# Side-chain swaps in a minibinder against a DUF1905 domain-containing protein

The binder covers a surface made of helices, short strands and loops on a DUF1905 domain-containing protein from Microbacteriaceae. Arginines and lysines are scattered across this surface, among small residues such as alanine, serine and threonine. All structures are predicted, and every binding outcome is computed from their interfaces rather than measured.

Target sequence: MSVTFTTTVLQAPGLQATGLPVPDQVVTDLGGSKKPAVTVAIGDYSYASTVGSRGGGYLIPLSAAHRAALNLSTGDEVEVTLHLDLTPRTVEIPDDLATALAQVNGARAAFDALSASRQKAHVTSVEGTKNPDTRARRVAAVVRQVVAPS

Starting minibinder, 93 residues: MSFEEMSIEEQYEYFYKEVLEEAKKYGFKNLEELNELSKKDEKYSDLAQDIIHEVVMGNDDLFDLTEETFGDLPPEERQKSLFKYFAKYEKSQ

The two are predicted to dock like this:
């Protein structure tokens, strides 16, 4: 399922973050959830994203790397096509994190009970360093955090 | 007032305060200090990322806010954007 619309690159006030406002009717016509996973297509360029919902509107994040690839700036008008992505979201857990979670009673189950987005956030944190000491500390921190009282 | 009823600016001011309180547990007086160290030393860049991660993962409203604002942006890019805003806000206080 896909929907095409024209929008304008918006910069979040006070931040270096930009996005693509999505009209309410487009989200309705696209189907799926209120925060659908999509492939964003602009001309020949495409990237995976999620439609966000904050402050009474819908927005798709547009990274600095995507802006550079598209030669886009805040205020530019752009034609966007969204393709609804119904692919099941799975999170690959690196071996060291999986091992650490298995060694603490209840930790793997607590991690599995997190949403896919939260699981991905933890994995991204662990994998976001090349320093093995930092990585080991982050693995331990994930285990501690998932078993902490809620 | 609930978090959803706050303006986006108020939400990020709340986020700032949560990150500052966590950073104080590591002995920092303010986020500008941590930010300047992080530009010069990977150890402090890693720590800044860890502080943000701890705060975000411990607060559902802040997790949703950052996912909606940054989406799939890499953690280093998120940290740089947030700390630029936080340092500017802090200077104005």
């Amino acid at each position: 399922m896909s929907v095409t619309f024209t929008t304008t690159v918006l910069q979040a006030p006070g931040l270096q973050a930009t996005g693509l406002p999505v009209p309410d009717q487009v989200v309705t016509d696209l189907g799926g959830s209120k925060k659908p996973a999509v492939t964003v297509a602009i001309g020949d360029y495409s990237y995976a994203s999620t439609v966000g919902s904050r402050g009474g509107g819908y927005l798709i994040p547009l990274s600095a790397a995507h802006r550079a690839a598209l030669n886009l700036s805040t205020g530019d008008e752009v034609e966007v096509t969204l393709h609804l992505d119904l692919t099941p979201r799975t999170v690959e857990i690196p071996d060291d994190l999986a091992t650490a979670l298995a060694q603490v009673n209840g930790a793997r189950a607590a991690f599995d009970a997190l949403s896919a987005s939260r699981q991905k956030a933890h994995v991204t944190s662990v994998e976001g360093t090349k320093n093995p000491d930092t990585r080991a500390r982050r693995v331990a921190a994930v285990v501690r955090q998932v078993v902490a009282p809620s | 007032m609930s978090f959803e009823e706050m303006s986006i600016e108020e939400q990020y001011e709340y986020f700032y305060k949560e990150v500052l309180e966590e950073a104080k547990k590591y002995g920092f007086k303010n986020l500008e200090e941590l930010n300047e160290l992080s530009k010069k030393d990977e150890k402090y860049s890693d720590l800044a990322q860890d502080i943000i991660h701890e705060v975000v993962m411990g607060n559902d409203d802040l997790f949703d806010l950052t996912e909606e604002t940054f989406g799939d942006l890499p953690p280093e890019e998120r940290q740089k954007s947030l700390f630029k805003y936080f340092a500017k806000y802090e200077k104005s206080q």

Each swap is made in the binder and judged against the working design, the best one so far.

Design 1. L37K replaces a helix 2 leucine that has no lasting contact with the target. The variant is predicted to bind about as well as the starting design. The lysine finds no partner either, which probably explains the indifference, although binder L65 now rests against target R54. The swap is not kept.

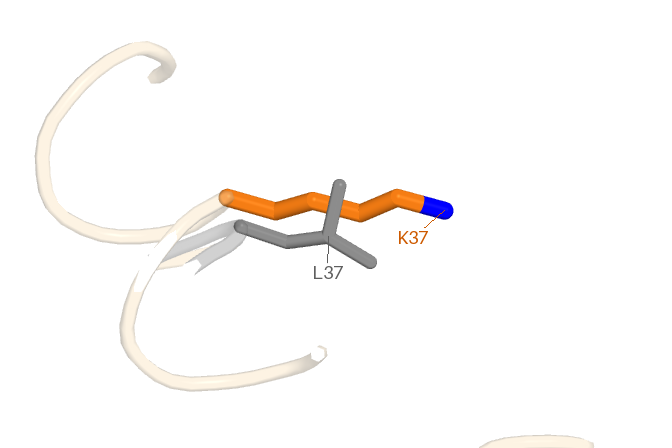
The L37K site, with no target residue near enough to draw; close-ups show the old side chain in gray, the new one in orange and target residues in blue. These views use one predicted model apiece and draw its polar contacts as dashes; the description keeps to bonds found in a majority of the models.

Design 2. Y12F removes the hydroxyl from a helix 1 tyrosine that lies against target L15. Predicted affinity is maintained. Phenylalanine makes the same contact, suggesting that the ring is enough here, and binder D72 gains a hydrogen bond to target H66. The working design is unchanged.

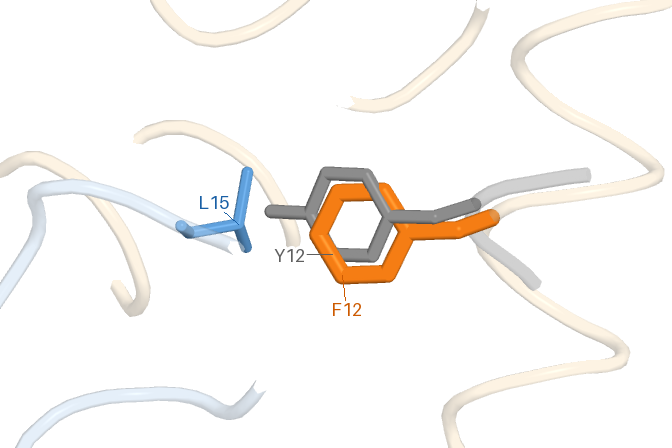
Y12F beside target L15.

Design 3. E4Q neutralizes a loop glutamate that does not consistently reach the target. The variant's modelled hold is neither firmer nor looser. Glutamine is equally unengaged, so the charge appears to matter little, and E4 stays.

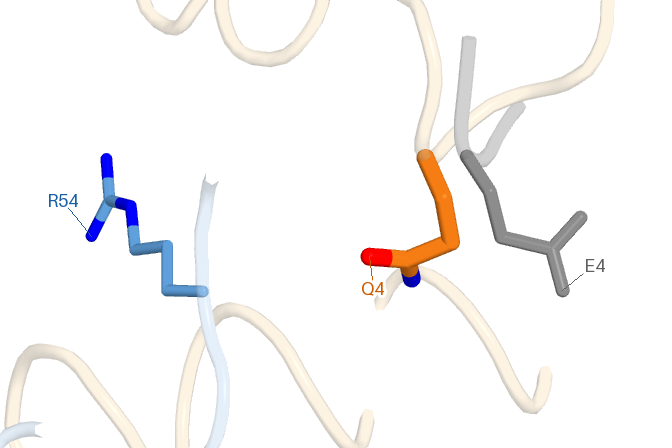
E4Q, shown with target R54.

Design 4. M57R puts arginine in place of a helix 3 methionine that sits against target R118, A121 and H122. The variant is predicted to bind far worse. R57 touches target H122 and Q145 and has a backbone hydrogen bond with R118, but the packing against R118 and A121 is gone. A flexible nonpolar chain probably suits this patch much better than a positive charge next to a target arginine. New contacts elsewhere, including a salt bridge from binder D50 to target R137, do not compensate, and M57 stays.

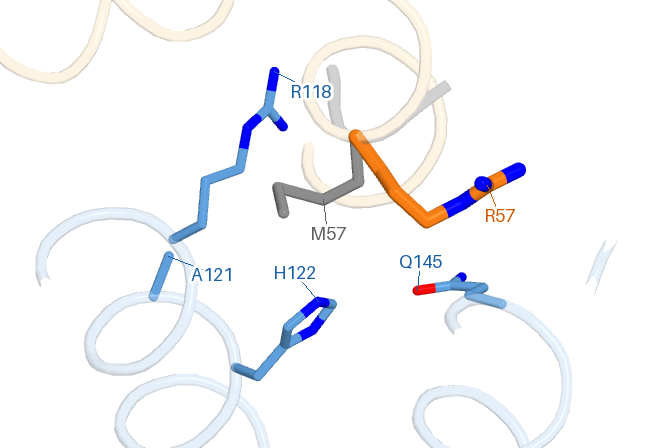
M57R among target R118, A121, H122 and Q145.

Design 5. F83M exchanges a helix 5 phenylalanine, which has no persistent target contact, for methionine. Computed affinity increases relative to the working design. M83 does not engage the target either, but binder D72 now hydrogen-bonds to target S63 and H66 and leans on H66. The more flexible side chain may let the binder settle differently, though the contacts do not establish a cause. F83M is carried forward.

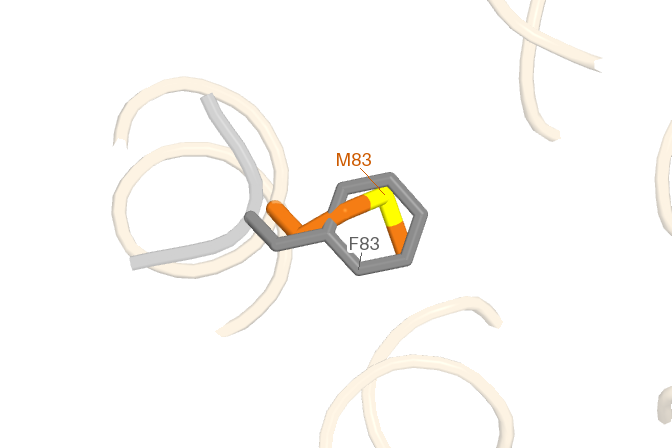
The F83M site, with no target residue close enough to show.

Design 6. Y89K replaces a helix 5 tyrosine that stays clear of the target. The predicted hold is no firmer and no looser than that of the working design. Lysine likewise has no regular partner, consistent with a position outside the interface. The swap is set aside.

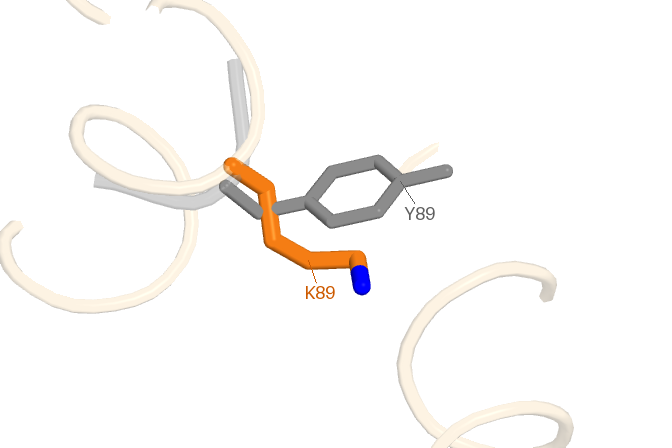
The Y89K site, with no target residue in drawing range.

Design 7. P75F puts a large aromatic ring in place of a helix 5 proline that touches target T124. The variant is expected to bind worse. F75 reaches target T124, S125, G128 and R138, but binder D46 loses its bonds to R138 and binder H53 no longer packs against target H122. The ring may crowd the area where helix 3 docks, so that a wider local footprint brings no net benefit. P75 stays.

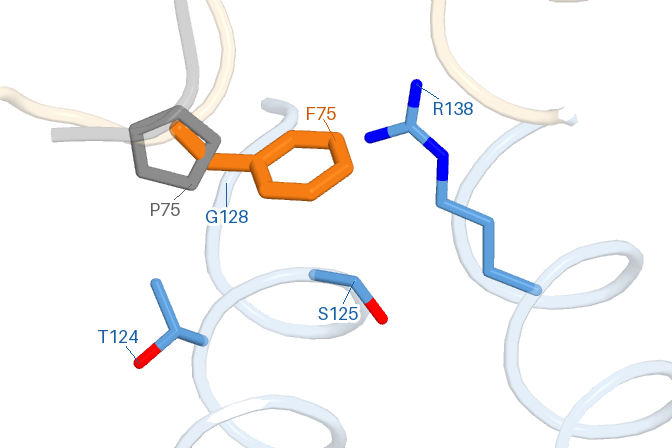
P75F with target T124, S125, G128 and R138.

Design 8. F70Y adds a hydroxyl to a helix 4 phenylalanine that rests on target A17. Predicted affinity decreases. Tyrosine still meets A17, but the surrounding contacts shift, and the losses include hydrogen bonds from binder S81 to the backbone of target Q16 and from binder D72 to target S63. The polar hydroxyl may be hard to accommodate without moving its neighbours. F70 is retained.

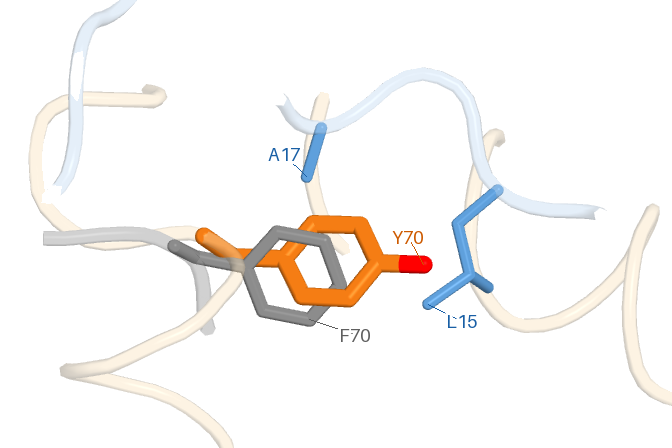
F70Y next to target L15 and A17.

Design 9. H53W enlarges a helix 3 histidine that lies against target A121, H122 and S125 and hydrogen-bonds to H122. The modelled hold is far looser than the working design's. Tryptophan keeps A121 and S125 but loses H122 altogether, and binder M57 comes away from target R118. The double ring is probably too bulky to reproduce the fit and bonding geometry of histidine. The swap is dropped.

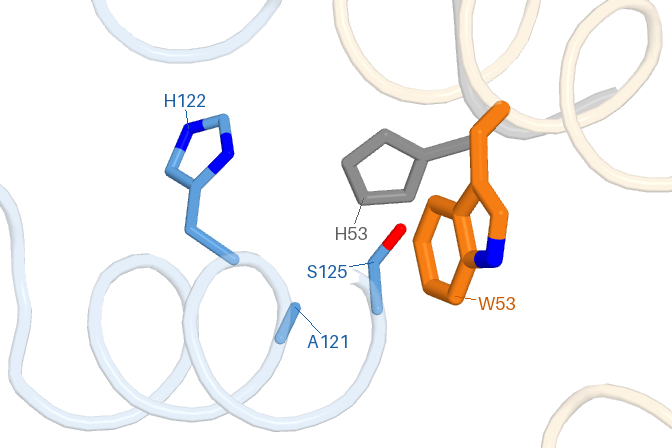
H53W with target A121, H122 and S125.

Design 10. L65S puts a small polar residue in place of a helix 4 leucine that lies along target R54. The variant is predicted to bind worse. Serine hydrogen-bonds to R54, while binder D72 loses its bond to target S63 and its packing against H66. Arginine offers a nonpolar stalk as well as a charged tip, and covering it may be worth more than a hydrogen bond that competes with water. L65 stays.

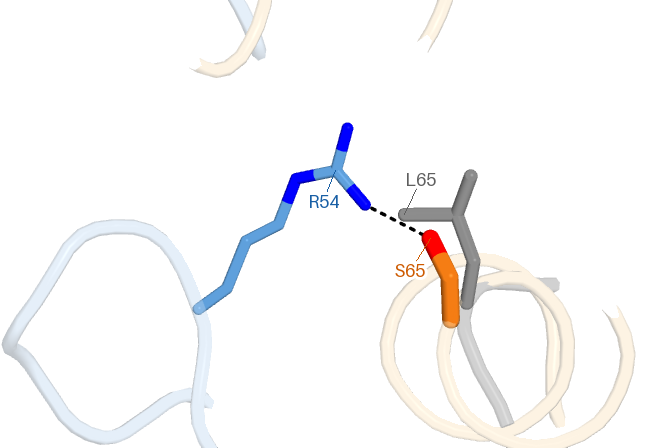
L65S beside target R54.

Design 11. F63L replaces a helix 4 phenylalanine that spans target S117, R118 and A121. Computed affinity falls. Leucine keeps S117 and R118 but misses A121, and binder D72 trades target S63 and H66 for a salt bridge with K120. The smaller side chain apparently covers too little of this target helix, and the swap is not kept.

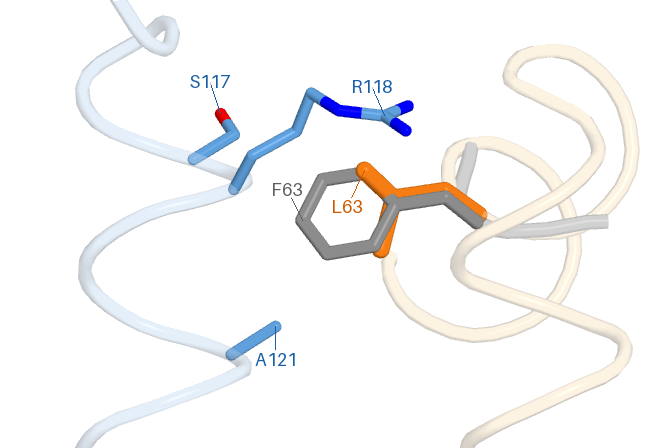
F63L against target S117, R118 and A121.

Design 12. H53Y places tyrosine at the histidine that contacts target A121, H122 and S125. Judged against the working design, the predicted hold is looser. Tyrosine preserves a hydrogen bond to H122 and the packing against H122 and S125, but it leaves A121, and binder D46 loses its bonds to target R138. Taken with H53W, this suggests that ring size matters as well as hydrogen bonding. H53 remains.

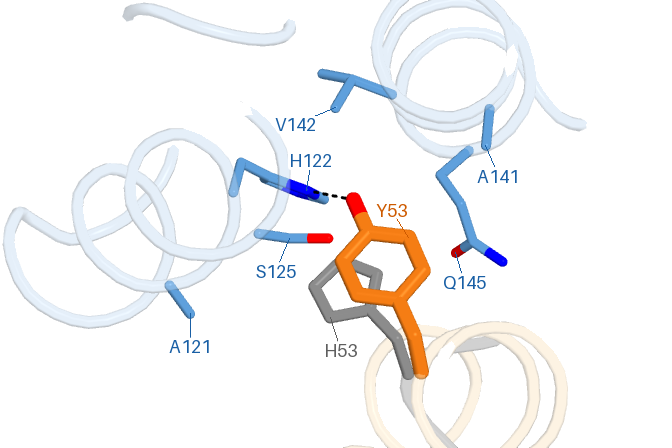
H53Y among target A121, H122, S125, A141, V142 and Q145.

Design 13. Q49D substitutes a shorter, acidic residue for a helix 3 glutamine that hydrogen-bonds to target R138. The variant is expected to bind worse. Despite its complementary charge, aspartate only grazes R138, probably because it lacks the reach. Binder F63 also loses target A121, and binder F70 loses target A17. Q49 stays.

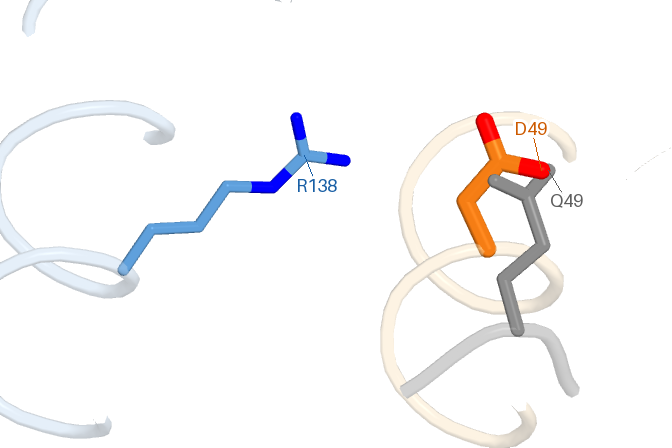
Q49D beside target R138.

Design 14. L73D puts aspartate at a loop leucine that only brushes target S63 and A64. Predicted affinity rises relative to the working design. D73 settles against S63 and hydrogen-bonds to the backbone of A64. A carboxylate can accept a bond from a backbone amide, as a leucine side chain cannot, which plausibly explains the gain. Binder D46 loses its salt bridge to target R138, and binder D72 its bond to S63 and packing against H66, so those losses alone are unlikely to explain the earlier setbacks. The working design becomes F83M+L73D.

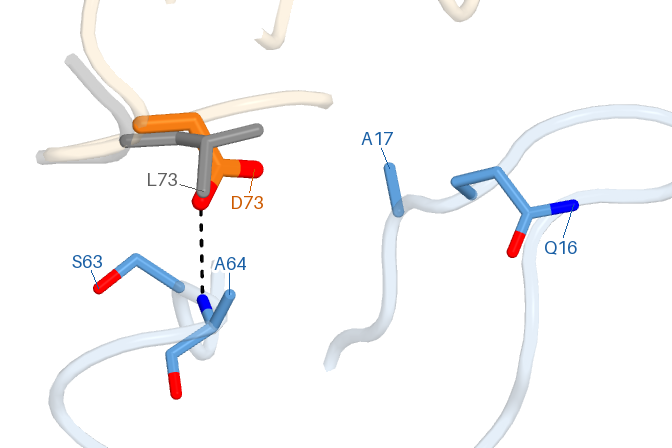
L73D with target Q16, A17, S63 and A64.

Design 15. E4L replaces the loop glutamate, which in the current working design forms a salt bridge with target K35. The modelled hold is neither firmer nor looser. Leucine gives up the bridge and makes only glancing contact with target R54, so this ion pair seems dispensable. The swap is not adopted.

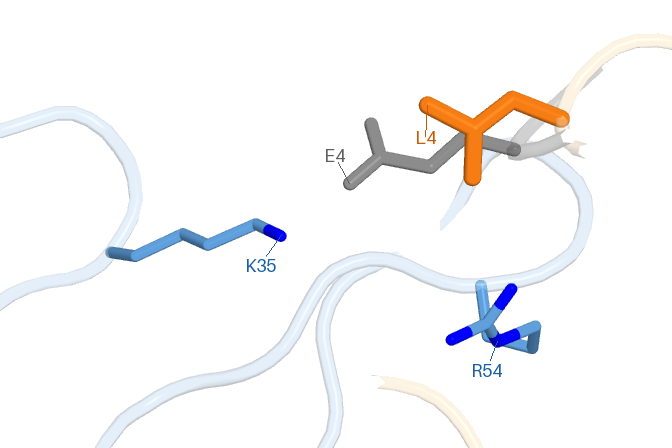
E4L with target K35 and R54.

Design 16. H53Y is now made on F83M+L73D, where the histidine hydrogen-bonds to target H122 and lies against H122 and S125. The variant is predicted to bind worse. Tyrosine again keeps the hydrogen bond, but this time loses the packing against H122. A poorer fit of the larger ring would account for the result in both backgrounds. H53 is retained.

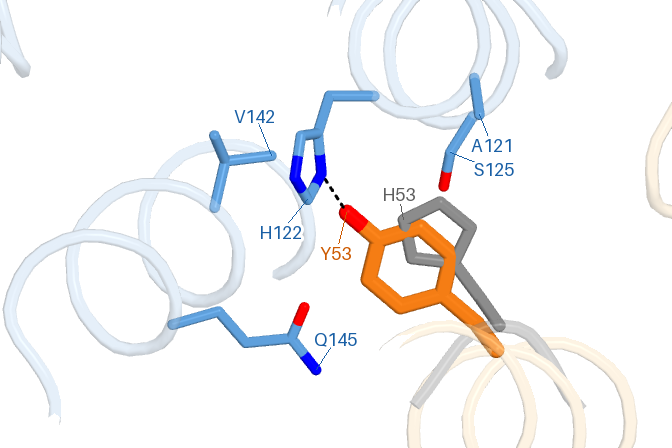
H53Y among target A121, H122, S125, V142 and Q145.

Design 17. F63V puts a short, branched residue at the phenylalanine that covers target S117, R118 and A121. Computed affinity decreases. Like leucine, valine touches S117 and R118 without reaching A121, which again points to insufficient coverage. New bonds from binder E67 and G71 to target K120 do not make up the difference, and F63 stays.

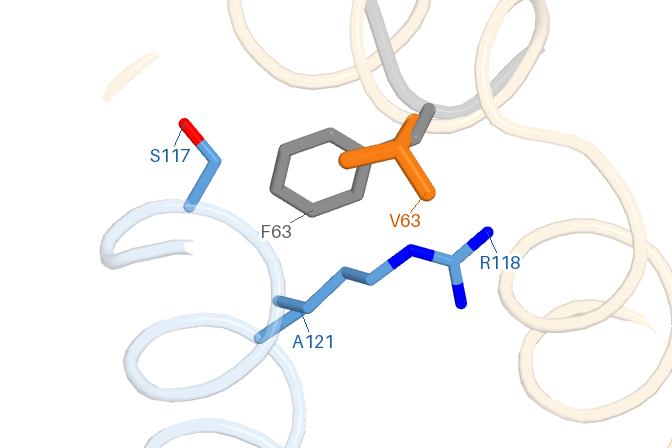
F63V against target S117, R118 and A121.

The best design overall is F83M+L73D. It is predicted to bind far better than the starting design, and its interface is modelled with confidence.

Final sequence: MSFEEMSIEEQYEYFYKEVLEEAKKYGFKNLEELNELSKKDEKYSDLAQDIIHEVVMGNDDLFDLTEETFGDDPPEERQKSLMKYFAKYEKSQ

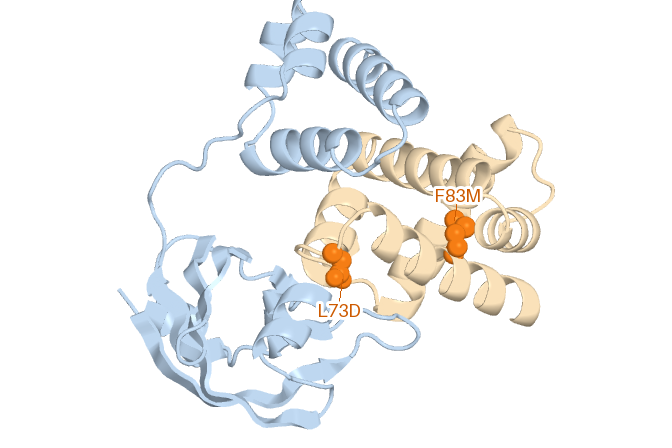
The whole final complex, with the target in pale blue, the binder in pale orange and the side chains changed by F83M+L73D as orange spheres.

The predictions favor a binder that fits closely over the target helix running through S117, R118, A121, H122 and S125. Among the residues tried, this means a compact, hydrogen-bonding histidine at binder position 53, an uncharged methionine at 57 and a phenylalanine at 63, large enough to reach target A121. Nearby, they favor a glutamine at 49 that reaches target R138, a small proline at 75, and nonpolar leucine at 65 and phenylalanine at 70 against target R54 and A17, respectively. The predicted gains come from aspartate at 73, which bonds to the target backbone, and methionine at 83, which seems to act indirectly. Binder D50, D60, E68 and D72 pair with the target's basic residues, but no swap tests their importance. Binder positions 4, 12, 37 and 89 tolerate the changes tried.

The predictions argue most strongly against arginine at binder position 57 and tryptophan at 53. They also disfavor tyrosine at 53 or 70, a bulky ring at 75, and the smaller side chains tried at 49, 63 and 65, even where these offer a complementary charge or a new hydrogen bond.